Reading the interface of a MerR-type domain and its minibinder

A lone proline, at the head of a helix just past an acidic loop, marks this site on an HTH merR-type domain-containing protein from Verrucomicrobiota. The binder is a 66-residue miniprotein.

Target sequence: MSETITISELASKFSLSRSTLLYYDRIGLLRPNKRTSTGHRRYEQEDYERLRLICALRKVGLSLQDVIMLLDEFTEPIQVRKMLQKRSMEVVHEMKLLEKQNLVLTDMISKLKHLKNSSQMVRNIWLMFRFADCEACSVKTEEATKIK

Starting binder: VPRHRRRSGRALRRFARRLIPMLARDFAEGARRAPDASRGEIRRGYDQLANSPLVQALLAIARRPD

Structure prediction before any mutation:
Amino acid sequence: MSETITISELASKFSLSRSTLLYYDRIGLLRPNKRTSTGHRRYEQEDYERLRLICALRKVGLSLQDVIMLLDEFTEPIQVRKMLQKRSMEVVHEMKLLEKQNLVLTDMISKLKHLKNSSQMVRNIWLMFRFADCEACSVKTEEATKIK
Amino acid sequence: VPRHRRRSGRALRRFARRLIPMLARDFAEGARRAPDASRGEIRRGYDQLANSPLVQALLAIARRPD
């Protein structure tokens, strides 16, 4: 017996919207193999496995255009390998940027703790507020107001 | 926009069967480049790779009969 599920059931299994699966059908990325006599889409095990692969590729940060290209009939497995390698290098770069941001935050927290323990706490707090509000100092007013 | 971009089920199965060994070889090369890695760490790395969503999706496709 063919085991089929509806578009809503398939979407739920992958935490996707029904609209996303309708779009995948429209662009030819994932088309149901069957329809009911009233025209409702029915998805088979093969369709489930295709969507599982699509979602796995999207989860590593490939764009939908990348996924379409990678699953195209004429795309060779070595091209997929190269794109995954490129994505891996991009992720490593992003991790380094996030580490730098965390170091800045850690330093700021340490300085605030030091200010709490000093007799200059009130004065330094006022200077921080004036700098953040920005005036005719070395920091442009438009950028300072966006921070707030 | 091009039409007929979707691989057939048989073609997709062949594609997965070609891709899996390439990915496994790449990870094996990475393991050899890790001079401080123990055998246990390397084994756990292979287990984590095999259980990854991408590899599991490819294996499910590759295992289907022709």

All structures and binding outcomes here are computed, and none is measured. Binder helix 1 lies along the target's Pro77, Val80 and Arg81, while binder helix 3 crosses the target helix running from Glu49 to Leu57. Each candidate carries mutations in the binder and is compared with the current lead, initially the starting design.

Problem: Classify the predicted effect of leucine 54 to phenylalanine on affinity: enhancing, neutral, or detrimental?

Solution: Neutral. In helix 3, Leu54 rests against the target's Ala56, Leu57 and Leu84. The ring keeps both leucines and trades Ala56 for Leu53, suggesting that this greasy patch accepts either large hydrophobe. The lead is unchanged.

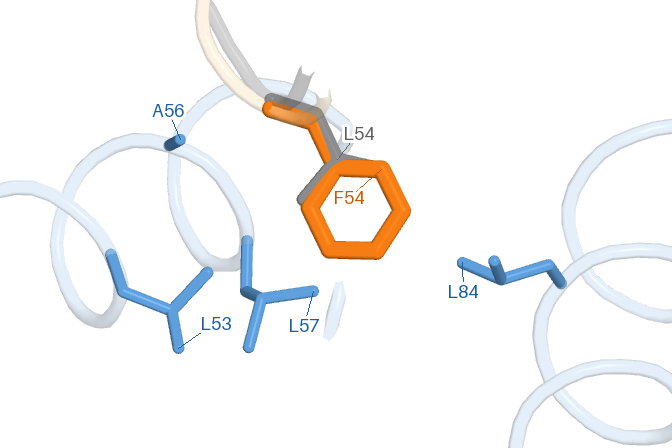
Leucine 54 to phenylalanine near target Leu53, Ala56, Leu57 and Leu84, with the old side chain gray, the new one orange and target residues blue. Only one of the repeated predictions is pictured each time, with dashes for its possible hydrogen bonds; some don't hold up in repeat predictions, and the text doesn't count them.

Problem: Should I expect leucine 58 to asparagine to boost binding?

Solution: No, expect a steep decline. Leu58, in helix 3, lies against the target's Leu53, and the candidate has no reliable modelled pose. A polar amide is probably a poor cover for that leucine. The mutation is dropped.

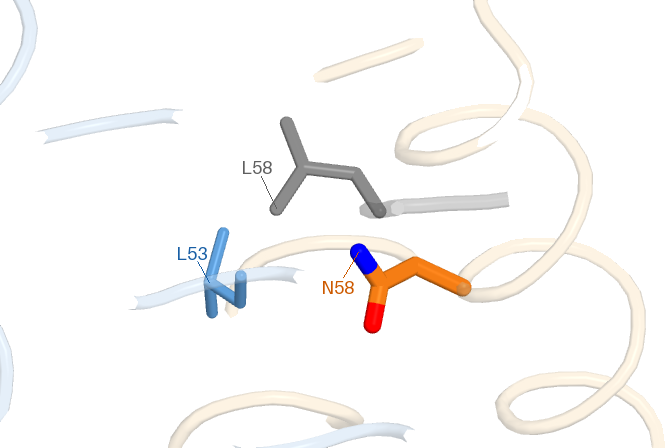
Leucine 58 to asparagine, overlaid on the earlier pose, beside target Leu53.

Problem: Describe the predicted binding consequence of proline 53 to tyrosine.

Solution: None. The binder's Pro53, in helix 3, only grazes the target's Ala56 and Lys59. Tyrosine settles against both, yet the fuller contact brings no evident advantage, so proline stays.

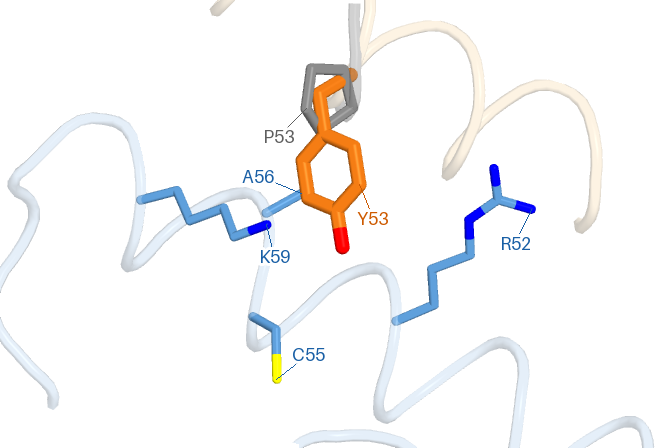
Proline 53 to tyrosine near target Ala56 and Lys59.

Problem: Is leucine 54 to alanine with glutamine 56 to arginine predicted to retain, exceed, or fall short of the current lead's binding?

Solution: It falls short, and its placement is uncertain. Alanine removes most of the side chain covering the target's Ala56, Leu57 and Leu84. Arginine puts positive charge near the target's Arg52, which glutamine only brushes. Either could hurt, and neither is kept.

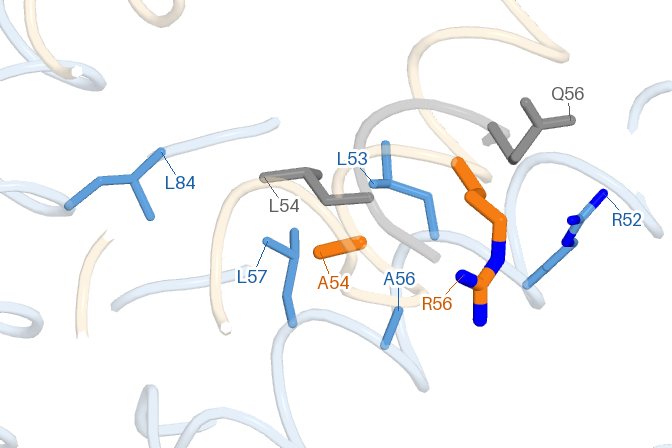
Leucine 54 to alanine and glutamine 56 to arginine near target Arg52, Ala56, Leu57 and Leu84.

Problem: Would you expect phenylalanine 15 to asparagine with leucine 54 to glutamine to loosen the binder's hold?

Solution: Yes, the predicted hold loosens greatly, leaving no dependable pose. Phe15 in helix 1 covers the target's Pro77 and Val80, and Leu54 covers the patch around target Leu57. Both become polar, plausibly spoiling hydrophobic burial, though their shares cannot be separated. Both are discarded.

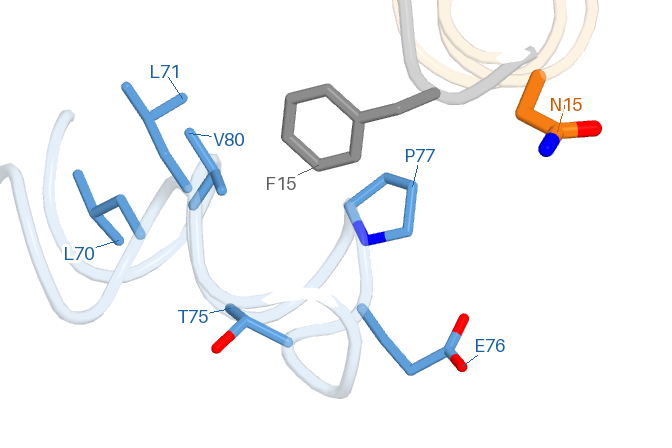
Phenylalanine 15 to asparagine, overlaid on the earlier pose, near target Pro77 and Val80.

Problem: Is arginine 7 to lysine with alanine 57 to tryptophan predicted to be enhancing, neutral, or detrimental?

Solution: Strongly detrimental, with no trustworthy pose. Arg7, in the N-terminal loop, skims the target's Glu73, and lysine preserves its charge. Ala57, in helix 3, nestles against the target's Arg52 and Leu53. Crowding by tryptophan is the likelier cause, though it is not tested alone. Neither is kept.

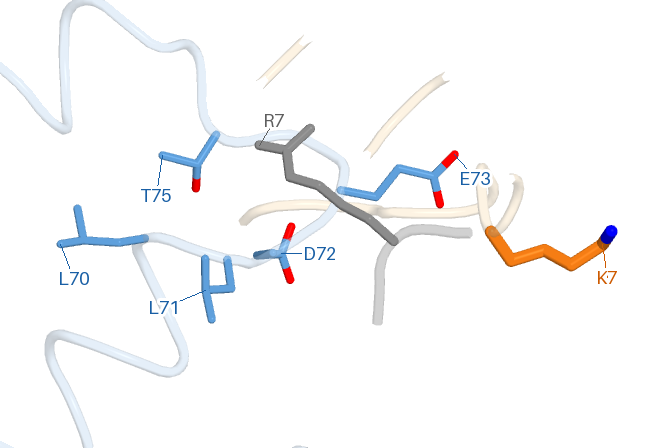
Arginine 7 to lysine, overlaid on the earlier pose, near target Leu71, Asp72 and Glu73.

Problem: Should I expect a binding boost from glutamine 56 to lysine with arginine 64 to serine?

Solution: No, expect no change. Lysine, like glutamine, merely brushes the target's Arg52. Serine, in the C-terminal loop, gives up Arg64's salt bridge to target Glu49. Elsewhere, binder Arg5 gains target Phe74 and binder Leu19 loses target Val80. The bridge appears dispensable, perhaps because water competes for it, but the lead stands.

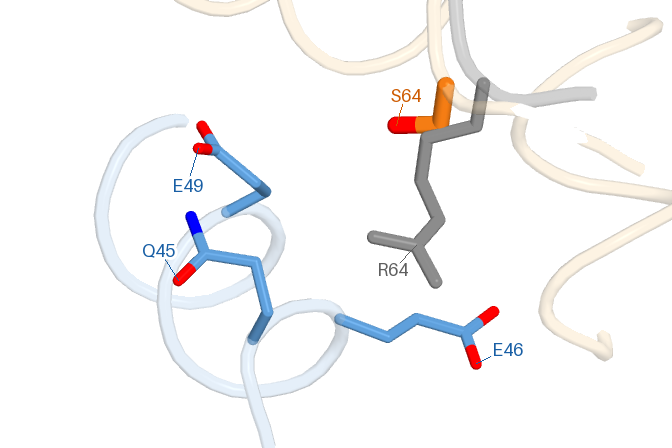
Arginine 64 to serine near target Gln45, Glu46 and Glu49.

Problem: What is the predicted binding consequence of leucine 23 to glutamate?

Solution: Decline. Leu23, in helix 1, only just reaches the target's Leu84, and the candidate cannot be placed with confidence. A carboxylate probably suits these nonpolar surroundings badly, so it is dropped.

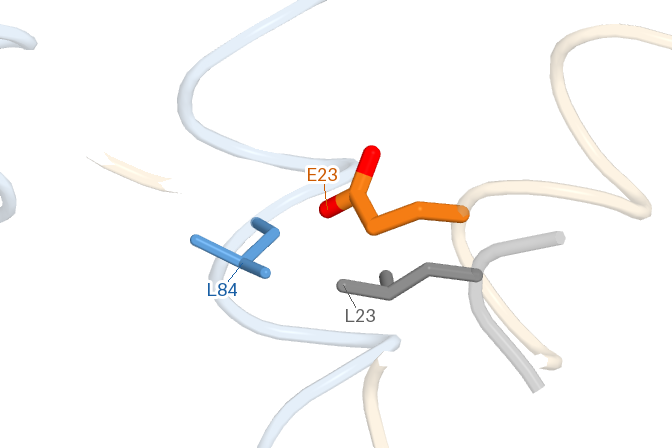
Leucine 23 to glutamate beside target Leu84.

Problem: Determine whether arginine 6 to isoleucine with arginine 7 to leucine retains, exceeds, or falls short of the current lead's predicted binding.

Solution: It retains it. Ile6 meets the target's Leu29 and Leu71, where Arg6 has no lasting partner. Leu7 lies against target Leu71 and Glu73 and forms a backbone hydrogen bond with Leu71. However, binder Arg3 now approaches target Arg31, and repulsion may offset the new packing. The lead stays.

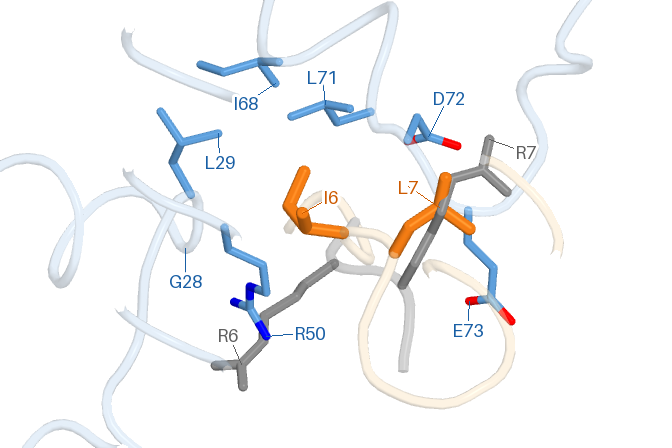
Arginine 6 to isoleucine and arginine 7 to leucine near target Leu29, Leu71 and Glu73.

Problem: Would you expect leucine 58 to arginine to loosen the binder's grip?

Solution: Yes, a severe loosening is predicted, and no convincing pose emerges. Arginine is long where asparagine is short, yet both fare badly in place of the leucine touching target Leu53. This position seems to need a nonpolar side chain, and leucine remains.

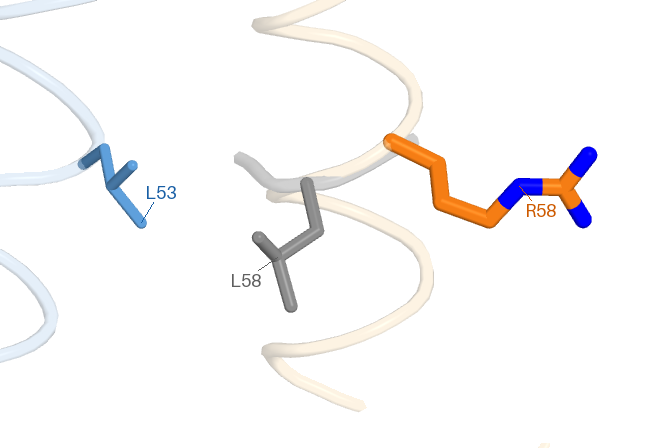
Leucine 58 to arginine, overlaid on the earlier pose, beside target Leu53.

Problem: Classify alanine 57 to valine by its predicted effect on affinity.

Solution: Detrimental, with an uncertain pose. Alanine's methyl fits against the target's Arg52 and Leu53. Valine is larger, branched and less comfortable in helices. Together with the tryptophan candidate, this suggests there is little spare room, and alanine stays.

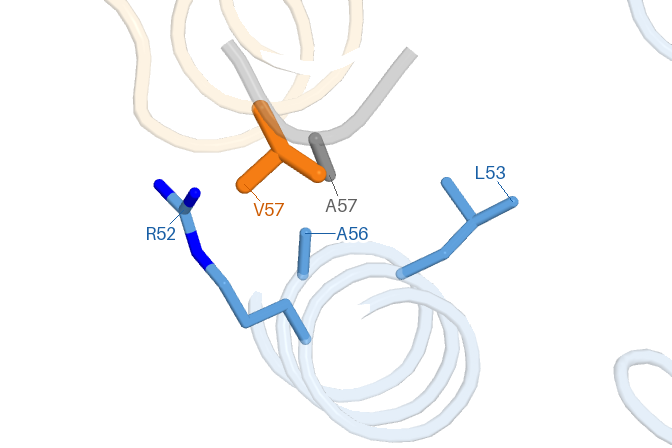
Alanine 57 to valine near target Arg52, Leu53 and Ala56.

Problem: Should I expect arginine 18 to tyrosine to strengthen binding?

Solution: No, expect about the same. In helix 1, Arg18 forms a salt bridge with the target's Glu76 and leans on Pro77, while tyrosine only grazes Pro77. Binder Leu19 and Met22 also lose packing, but binder Arg5 and Arg7 gain contacts with target Phe74 and Leu71, which may compensate. Arginine is kept.

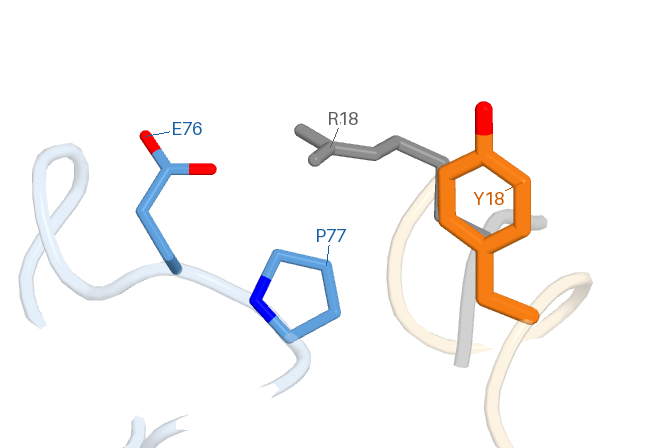
Arginine 18 to tyrosine near target Glu76 and Pro77.

Problem: Give a verdict on the predicted binding consequence of arginine 6 to lysine.

Solution: None. Unlike the unattached arginine, lysine hydrogen-bonds to the backbone of target Arg31 and lies along target Arg50. That also brings like charges together, possibly cancelling the benefit. The lead is unchanged.

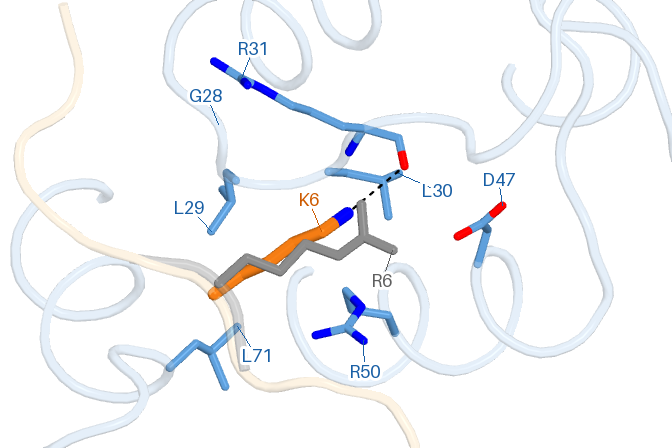
Arginine 6 to lysine near target Arg31 and Arg50.

Problem: Does leucine 23 to phenylalanine retain, exceed, or fall short of the current lead's predicted binding?

Solution: It exceeds it. The ring sits firmly against the target's Leu84, which leucine hardly reaches. Given the decline with glutamate, extra nonpolar reach is the likely benefit. Binder Arg5 and Phe15 also pick up target Glu73 and Glu76, respectively, while binder Met22 leaves target Ile78. This candidate becomes the current lead.

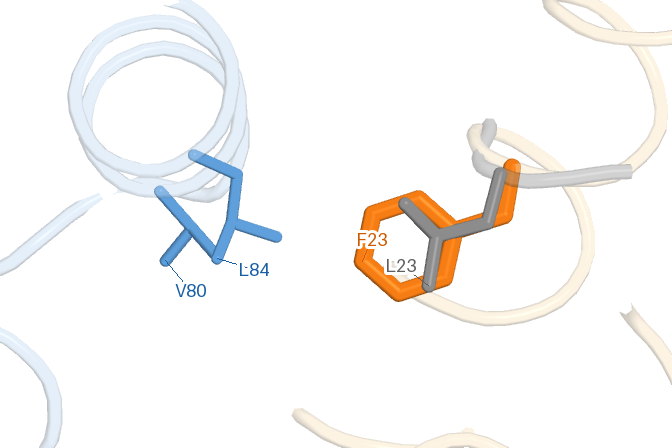
Leucine 23 to phenylalanine near target Val80 and Leu84.

Problem: Would you expect arginine 7 to methionine with phenylalanine 15 to leucine to loosen the hold?

Solution: No, the predicted hold tightens. In the current lead, Arg7 hydrogen-bonds to the backbone of target Asp72, Glu73 and Thr75. Methionine gives up those bonds, keeps a backbone bond to target Arg50, and adds packing and a backbone bond with target Leu71. Leu15 keeps target Pro77 but loses Glu76 and Val80, while binder Ser8 gains a backbone bond to target Glu73. The loop may be better seated, though neither mutation can be credited alone. Both carry forward.

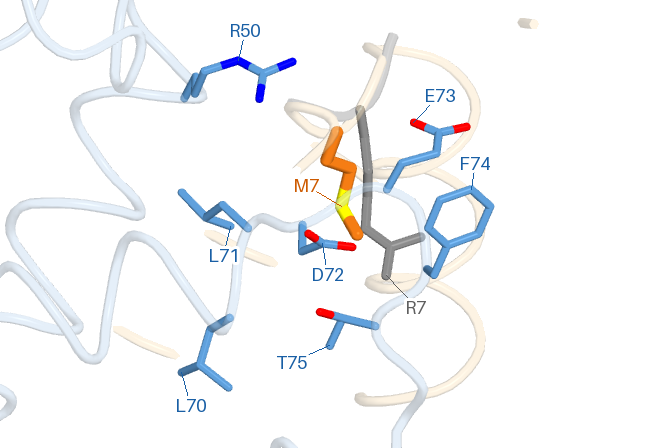
Arginine 7 to methionine near target Arg50, Leu71, Asp72 and Glu73.

Problem: Classify the predicted effect of methionine 7 to tyrosine with arginine 13 to lysine: enhancing, neutral, or detrimental?

Solution: Detrimental. Tyrosine leaves the target's Leu71, Asp72 and Glu73 to lie on Arg50 and bond to the backbone of Arg31. Binder Arg5 and Ser8 lose their backbone bonds to target Glu73, and Lys13 in helix 1 loses arginine's faint touch on target Glu46. Loop displacement seems the likelier cause. Neither mutation is kept.

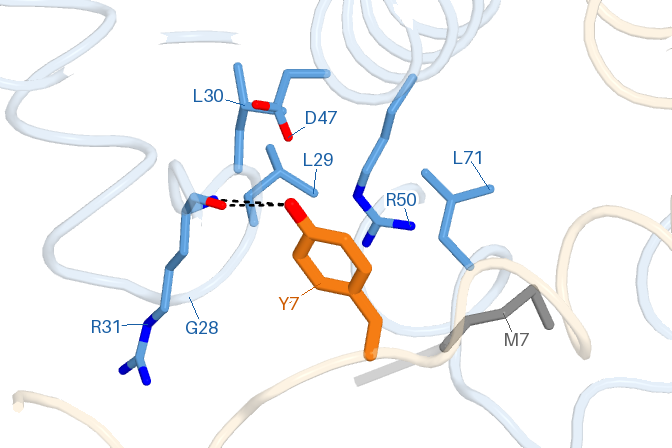
Methionine 7 to tyrosine near target Arg31, Arg50 and Leu71.

Problem: Should I expect methionine 7 to glutamine with isoleucine 61 to tyrosine to boost binding?

Solution: No, expect a sharp decline, with no credible pose. Glutamine puts an amide where methionine meets target Leu71, and tyrosine adds bulk where Ile61, in helix 3, fits against target Glu49 and Leu53. Either could be responsible, and both are dropped.

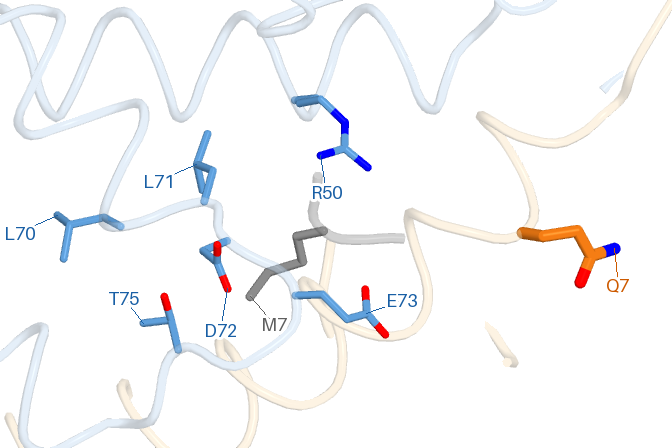
Methionine 7 to glutamine, overlaid on the earlier pose, near target Arg50, Leu71 and Glu73.

Problem: Describe the predicted binding consequence of alanine 11 to serine with alanine 24 to phenylalanine.

Solution: Improvement. Both sit in helix 1. Serine's hydroxyl hydrogen-bonds to the target's Glu73, which alanine only skims. Position 24 has no stable target contact before or after, so contacts cannot explain any part it plays. The new bond is a plausible but unisolated cause, and both mutations join the current lead.

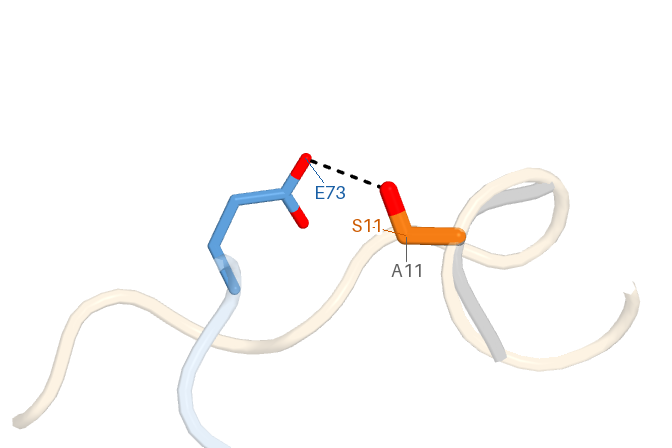
Alanine 11 to serine beside target Glu73.

Problem: Determine whether alanine 60 to methionine is predicted to retain, exceed, or fall short of the current lead's binding.

Solution: It retains it. In helix 3, Ala60 touches the target's Glu49. Methionine also reaches target Tyr48 and Arg52, but binder Arg64 loses its packing on Glu49, perhaps an even trade. Alanine stays.

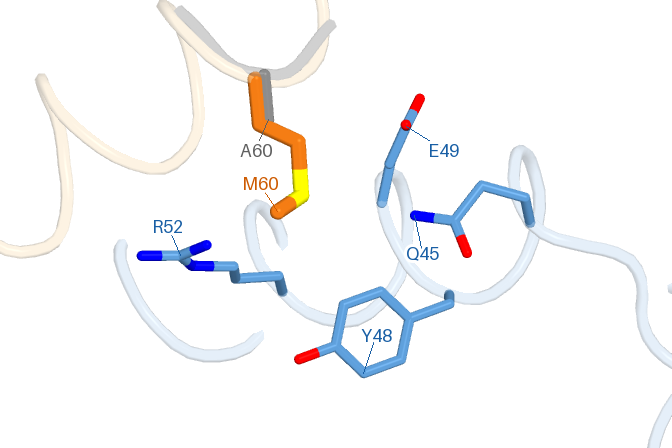
Alanine 60 to methionine near target Tyr48, Glu49 and Arg52.

The best design overall carries Met7, Ser11, Leu15, Phe23 and Phe24. It is predicted to bind far better than the start, through a confidently modelled interface.

Final binder: VPRHRRMSGRSLRRLARRLIPMFFRDFAEGARRAPDASRGEIRRGYDQLANSPLVQALLAIARRPD

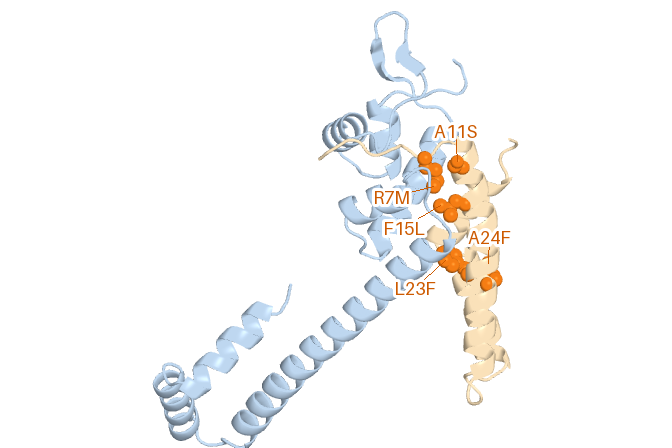
The whole final complex, with the target pale blue, the binder pale orange and side chains that differ from the start as orange spheres.

For this target, the predictions favor a nonpolar centre on binder helix 3: leucine or phenylalanine at 54 against target Leu57, and Leu58 and a small Ala57 against target Leu53, with Ile61 alongside. On binder helix 1, they favor hydrophobic Leu15, Leu19 and Met22 around target Pro77, and Phe23 reaching target Leu84. Paired mutations suggest a flexible, nonpolar Met7 against target Leu71 and a small hydrogen-bond donor, Ser11, facing target Glu73.

The salt bridges from binder Arg18 and Arg64 appear replaceable, and added contacts at binder positions 6, 53 and 60 bring no predicted gain. The predictions argue against polar or charged side chains at binder positions 23 and 58, and against extra bulk at 57. Less certainly, they disfavor small or polar residues at 54, asparagine at 15, tyrosine or glutamine at 7, and tyrosine at 61.